The target is the SKP1 component POZ domain-containing protein from Aedes albopictus.

Target sequence: MSSRTITQIKLQSDDGPIFEVSQQKYKWFNTIMSMVEGPFRTTKIEVVIPVPNVNASCIEKVLEWTEYHIDDKPLDENNDSIPDIGEWDRKVLQVEKNLLMELILASDYLGNNRLLDITSRTIID

Starting minibinder sequence: MEEEEEKEKARAKKELKAVLAGMRSERVRKVFLRLVKFLKTVEQFMALIDLAKEYKDRRSREFFKLGKKLQ

The two are predicted to dock like this:
């Protein structure tokens, strides 16, 4: 059995609520991955990461979107690899412009390139 | 006339490149640069400019909230 303690990752929205992030989900968050798997990985048992300028509804949406896309391929830098905006994505992202802007901020902060791309494309349309 | 619209696109594209070059987030800049490849109308260029400016404004709100303590 591994002797390494798995760091518990939580996100805190600007309005206060705290959300647990499963290991399957945070593999999509480059900022968190560097904290738990990099050469500078944390030794802390629990890390609460504040996500500035976003409310709880944004974090809920980030986690919902990430769960649905848990098995997607990483975003390719080539144009041919830009993922399609599916019907589910369009429905989930049919929200107020303010929430879409919060999703962009959170995606950038957490390092979720696919969510950043799809929310940005949604706003421009 | 076609010349006038092309001049407007050229001005918008120049402004867009300047706004993107000033973005502090490389992740956002790279994503927005990829979106530029699909823009065809002045309206689309202006929409991306507006998005980039709104992002910058919201990012700076965090700094504004904390800046008074640091001064």

All structures here are computed, so every effect on binding is a prediction and not a measurement.

What happens when L51T puts threonine in the binder's third helix? The design is predicted to bind far more weakly than the starting sequence, which remains our reference, the best design so far. Leu51 rests against a mostly nonpolar patch formed by the target's Met101, Ile104, Ser120 and Ile123, whereas the threonine design cannot be placed reliably on the target. A shorter, more polar side chain probably covers that patch poorly.

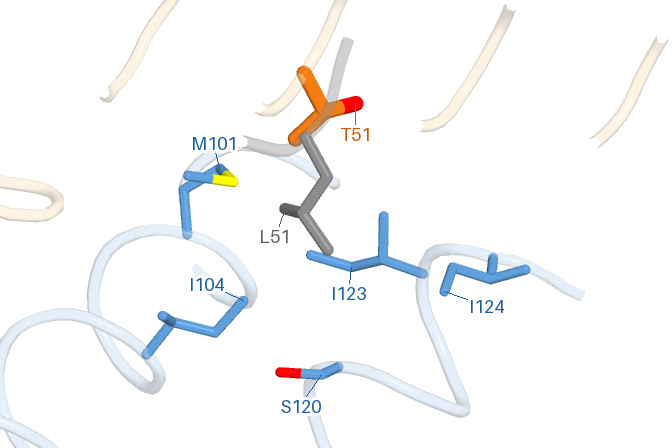
L51T overlaid on the reference pose, with the old side chain in gray, the new one in orange and target residues Met101, Ile104, Ser120, Ile123 and Ile124 in blue. Only one of the repeated predictions is pictured each time, with dashes for its possible hydrogen bonds; the description keeps to bonds found in a majority of the models.

How does R58L fare, two turns along the same helix? Predicted binding is greatly reduced. Arg58 hydrogen-bonds to the target's Asn98, uses its backbone to bond to Asn53, and lies against Met101 and Leu105. Leu58 keeps no lasting contact, and the binder shifts, separating its Arg27, Phe32 and Leu35 from the target's Asn113, Ser120 and Ile124, respectively. The long arginine may help set how the whole binder sits.

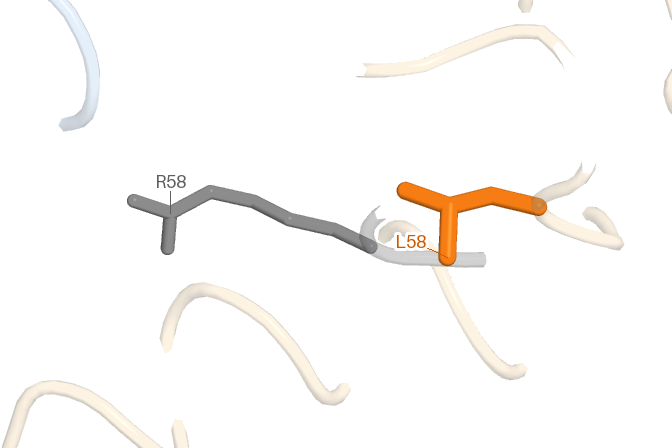
R58L, with the old binder overlaid on the new pose and no target residue near enough to be drawn.

What about the same exchange nearby, R61L? This design comes out far behind in the prediction. Arg61, in the third helix, has no persistent partner on the target, yet with leucine the modeled complex becomes uncertain. The contacts do not explain the loss.

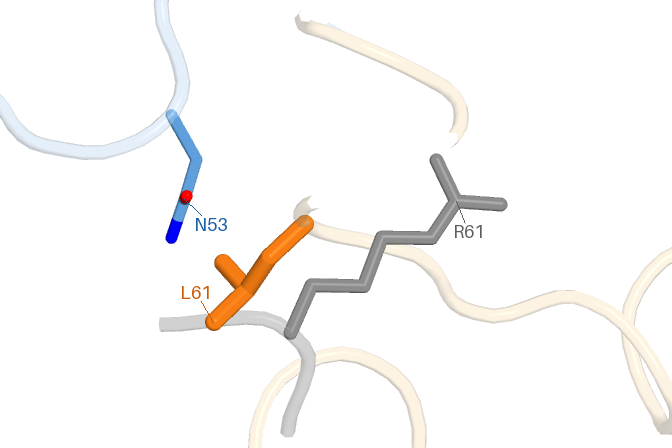
R61L, shown with the target's Asn53.

Moving to the second helix, what does K37T do? The design is expected to be a much weaker binder. Lys37 makes no lasting contact with the target in the reference, and the threonine design has no dependable placement. Threonine's lower preference for helices might matter, but the contacts offer no explanation.

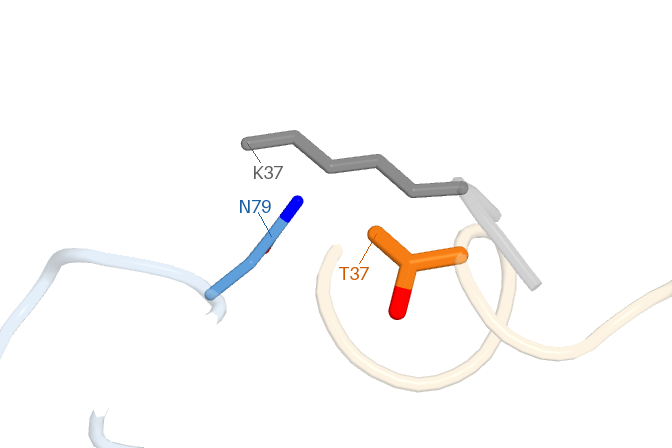
K37T overlaid on the reference pose, with the target's Asn79.

Suppose Y55N replaces an aromatic ring in the third helix with a small amide: what follows? Predicted binding falls sharply. Tyr55 lies against the target's Ile104 and Leu105 and hydrogen-bonds to Asp108, while with asparagine no convincing arrangement emerges. Asparagine can form hydrogen bonds too, but it probably lacks the reach and nonpolar surface to cover this part of the target helix.

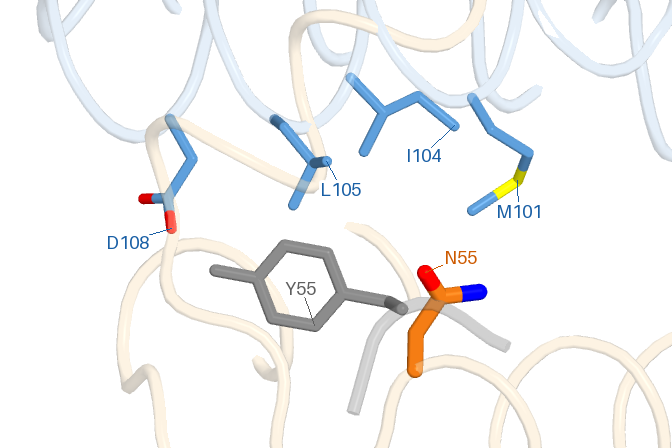
Y55N overlaid on the reference pose, with the target's Met101, Ile104, Leu105 and Asp108.

And if the substitution there is Y55F? The design is predicted to bind more tightly, and it becomes the reference. Phe55 gives up the hydrogen bond to the target's Asp108 but still touches that residue, along with Ile104 and Leu105. Elsewhere, the binder's Lys65 gains a hydrogen bond to the target's Asn53. Taken with the asparagine result, this suggests that the ring is what the site needs and that the hydroxyl is dispensable.

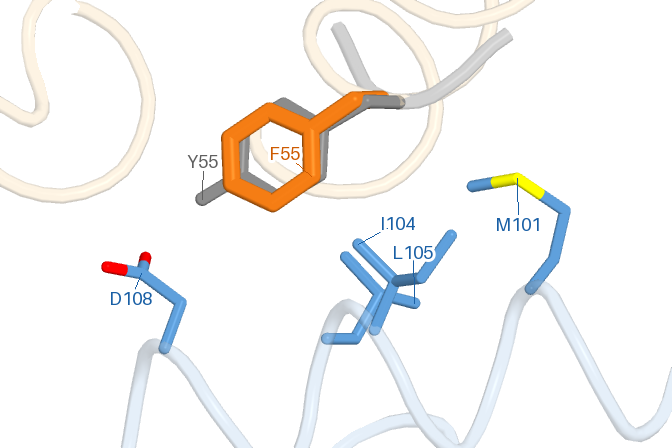
Y55F among the target's Met101, Ile104, Leu105 and Asp108.

With Phe55 carried forward, what comes of adding a negative charge to the third helix through Q44E? The design falls far behind the reference in the prediction. Gln44 only grazes the target's Asp125, and the glutamate design cannot be positioned with any certainty. Repulsion between the acids is conceivable in this setting, but so marginal a contact is thin evidence for a cause.

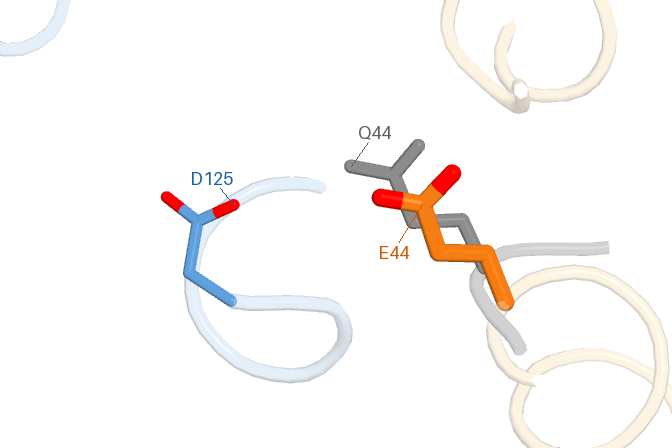
Q44E, shown with the target's Asp125.

How does the second helix respond to V28A? The design is predicted to bind much more weakly. Val28 nestles against the target's Asp108 and Leu116, and with alanine the binder has no well-defined position. Trimming the branched side chain to a methyl group likely leaves a gap beside the target's leucine.

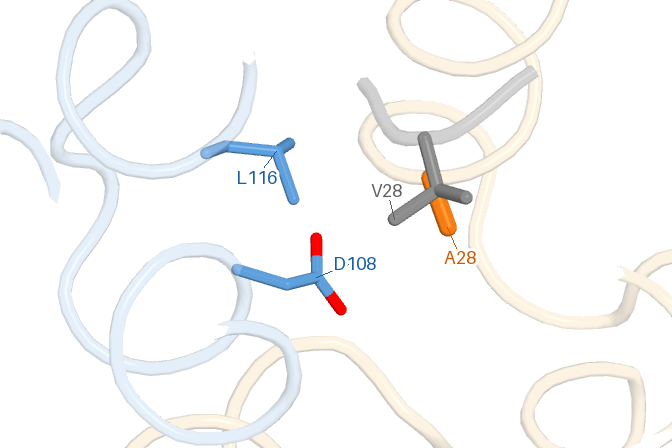
V28A overlaid on the reference pose, with the target's Asp108 and Leu116.

What if E62Q turns an acid in the third helix into its neutral amide? Predicted binding is improved, and this design, carrying Y55F and E62Q, is the new reference. Glu62 touches Pro52 and Asn53 in a target loop. Gln62 keeps those contacts, hydrogen-bonds to the backbone of Pro52 and reaches the target's Leu105 and Tyr109. An amide can donate a hydrogen bond to a backbone carbonyl, which a charged glutamate cannot, and this plausibly seats the helix closer to the loop. The binder's Lys65 and Leu66 also gain contact with the target's Pro52, and its Lys69 with Pro50, although its Leu51 loses touch with the target's Ser120.

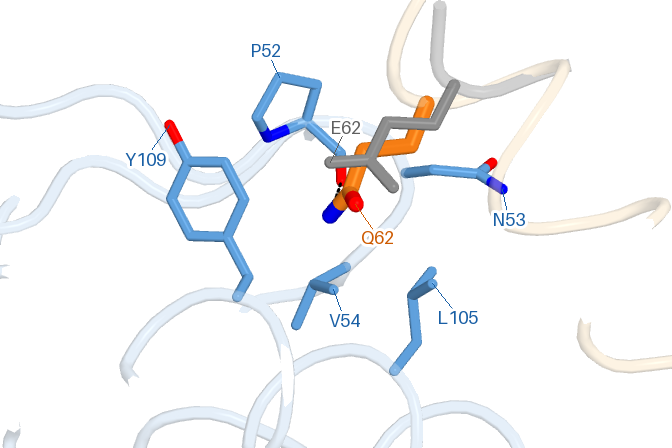
E62Q with the target's Pro52, Asn53, Val54, Leu105 and Tyr109.

What should we expect from R34K and Q44E together? The pair comes out ahead in the prediction, and both substitutions join the reference. In the second helix, Arg34 touches the target's Ile82 and forms a salt bridge with Asp117, whereas Lys34 drops that bridge and lies against Asp80 and Ile82 in a target loop. Position 44 has no lasting contact before or after. The binder's Phe38 now meets the target's Arg121, and its Arg59 meets Leu105. Meanwhile, the binder's Arg27 and Leu51 lose the target's Gly111 and Ile104, respectively, and its Lys37 loses a salt bridge to Asp80.

Neither substitution can take the credit alone. Q44E by itself greatly reduces predicted binding in a design lacking both Gln62 and Lys34, so its effect seems to depend on the surrounding sequence.

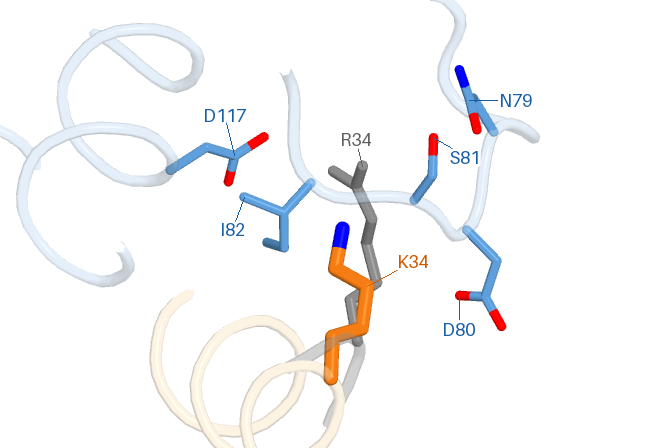
R34K with the target's Asn79, Asp80, Ser81, Ile82 and Asp117.

Where does another acid-to-amide substitution, E54Q, leave the design? It is expected to be a weaker binder than the reference. Glu54, in the third helix, leans on the target's Met101, but Gln54 only brushes it, and the binder's Lys65 loses its close fit against the target's Asn53. Since the acid and the amide are similar in size, the charge may help hold this side chain in place, though it has no salt bridge with the target.

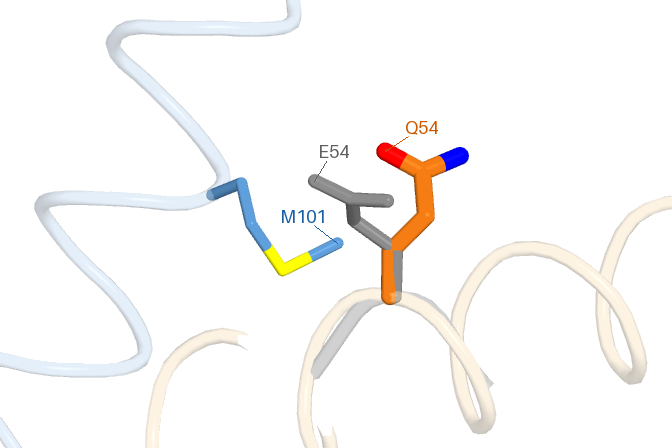
E54Q beside the target's Met101.

Returning to position 58, what is the effect of R58M? Predicted binding is essentially unchanged, and the reference keeps its arginine. Met58 loses the hydrogen bond to the target's Asn98 but preserves the backbone bond to Asn53 and the contacts with Met101 and Leu105. The binder's Arg27 regains the target's Gly111, and its Lys34 forms a salt bridge with Asp117. A long, flexible side chain thus seems to matter more here than the charge. Branched leucine may be unable to lie the same way, although that result comes from an earlier reference.

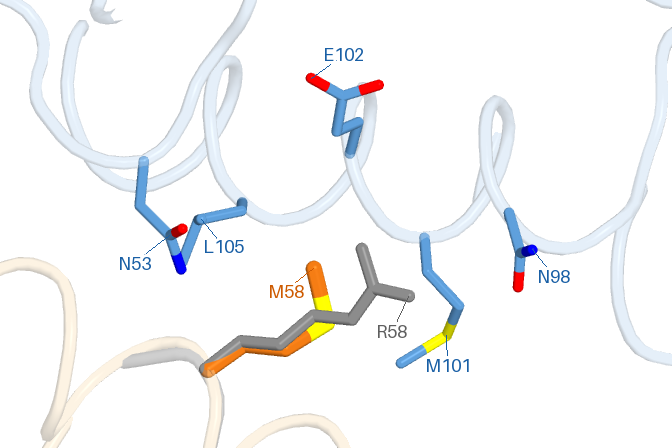
R58M with the target's Asn53, Asn98, Met101, Glu102 and Leu105.

What does L35P do within the second helix? The design is predicted to bind far more weakly. Leu35 spans the target's Ile82, Ser120, Arg121 and Ile124, while Pro35 touches only Ile123 and Ile124. Proline is compact and lacks the backbone hydrogen that a helix uses for bonding, so it probably distorts the helix as well as removing bulk. The interface rearranges, with the binder's Arg27, Val31 and Phe32 finding new partners while its Phe38, Leu51 and Phe55 lose the target's Arg121, Ile123 and Asp108, respectively.

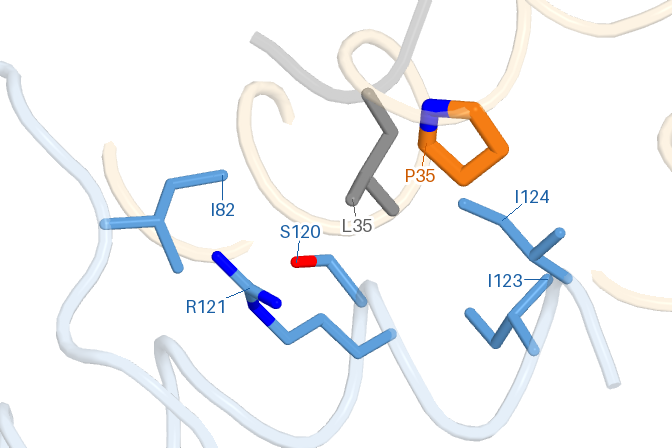
L35P with the target's Ile82, Ser120, Arg121, Ile123 and Ile124.

How does a small polar residue compare at position 58, in R58S? Predicted binding is greatly reduced. Arginine's contacts with the target's Asn53, Asn98, Met101 and Leu105 give way to a complex too uncertain to interpret. Serine is presumably too short to lie across Met101 and Leu105 as arginine and methionine both do.

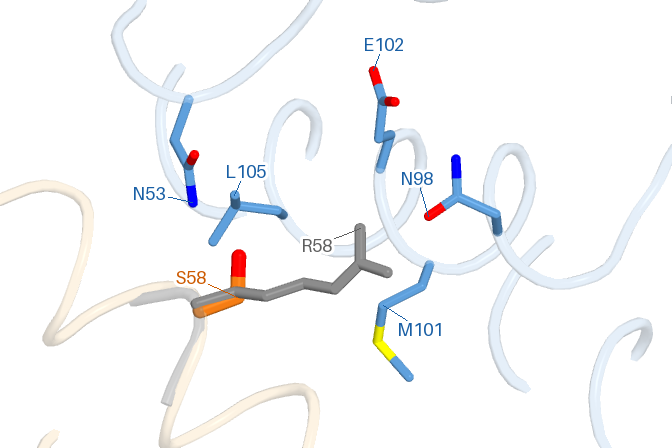
R58S overlaid on the reference pose, with the target's Asn53, Asn98, Met101, Glu102 and Leu105.

And what of an aromatic ring next door, through R59F? This design comes out behind in the prediction. Arg59 touches the target's Leu105 and forms a salt bridge with Asp108, and Phe59 keeps only the leucine contact. The binder's Arg27 picks up the target's Gly111, and its Lys34 pairs with Asp117, but these gains apparently do not make up for the missing positive charge beside Asp108.

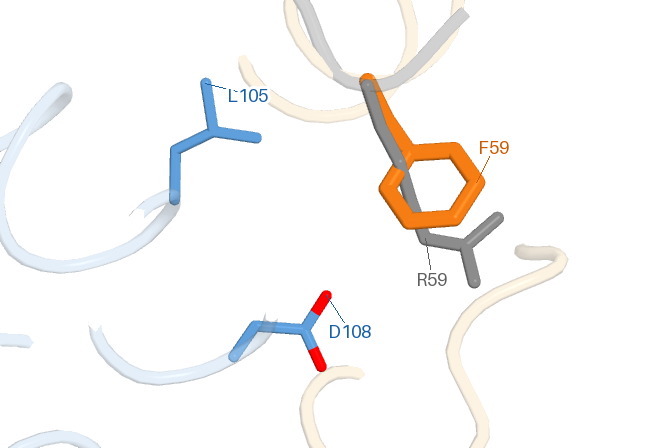
R59F beside the target's Leu105 and Asp108.

What happens when E54G places glycine in the third helix? The design is expected to be a far weaker binder. The side chain that rests on the target's Met101 is gone, and no trustworthy placement remains. Glycine also tends to loosen helices, which may be why it costs more than glutamine does at this position.

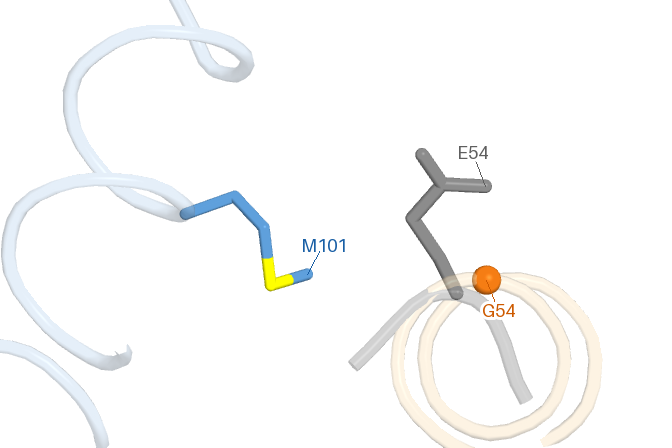
E54G overlaid on the reference pose, with the target's Met101.

The best design overall therefore carries R34K, Q44E, Y55F and E62Q. It is predicted to bind far more tightly than the starting design, and its interface is modeled with confidence.

Final sequence: MEEEEEKEKARAKKELKAVLAGMRSERVRKVFLKLVKFLKTVEEFMALIDLAKEFKDRRSRQFFKLGKKLQ

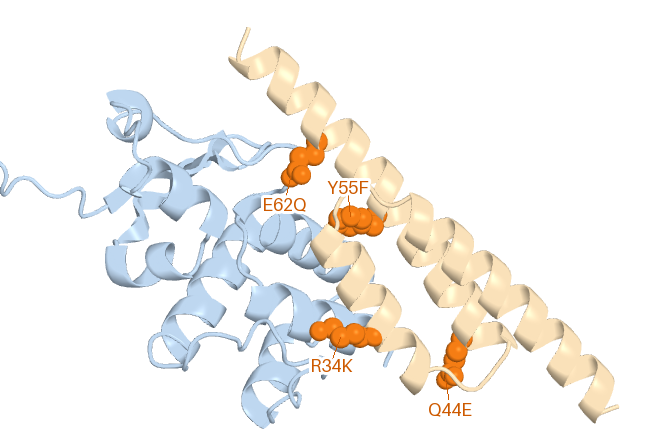
The whole final complex, with the target in pale blue, the binder in pale orange and the side chains that differ from the start as orange spheres.

So what does this target want from a binder? The predictions favor a nonpolar core supplied by the binder's second and third helices. Val28 covers the target's Leu116, Leu35 reaches from the target's Ile82 to Ile124, and Leu51 meets its Met101 and Ile123. At position 55, an aromatic ring without a hydroxyl does best among those tried against the target's Ile104 and Leu105. Position 58 appears to need a long, flexible side chain, arginine or methionine, across the target's Met101 and Leu105.

Around that core, the predictions favor a positive charge at position 59 facing the target's Asp108, a neutral hydrogen-bond donor at 62 facing the backbone of its Pro52, and glutamate at 54 beside its Met101. Lys34 and Glu44 are supported only as a pair. The predictions argue against shrinking the core side chains, putting proline or glycine into the contacting helices, and assuming that binder residues such as Lys37 and Arg61 are free to change just because they show no lasting contact with the target.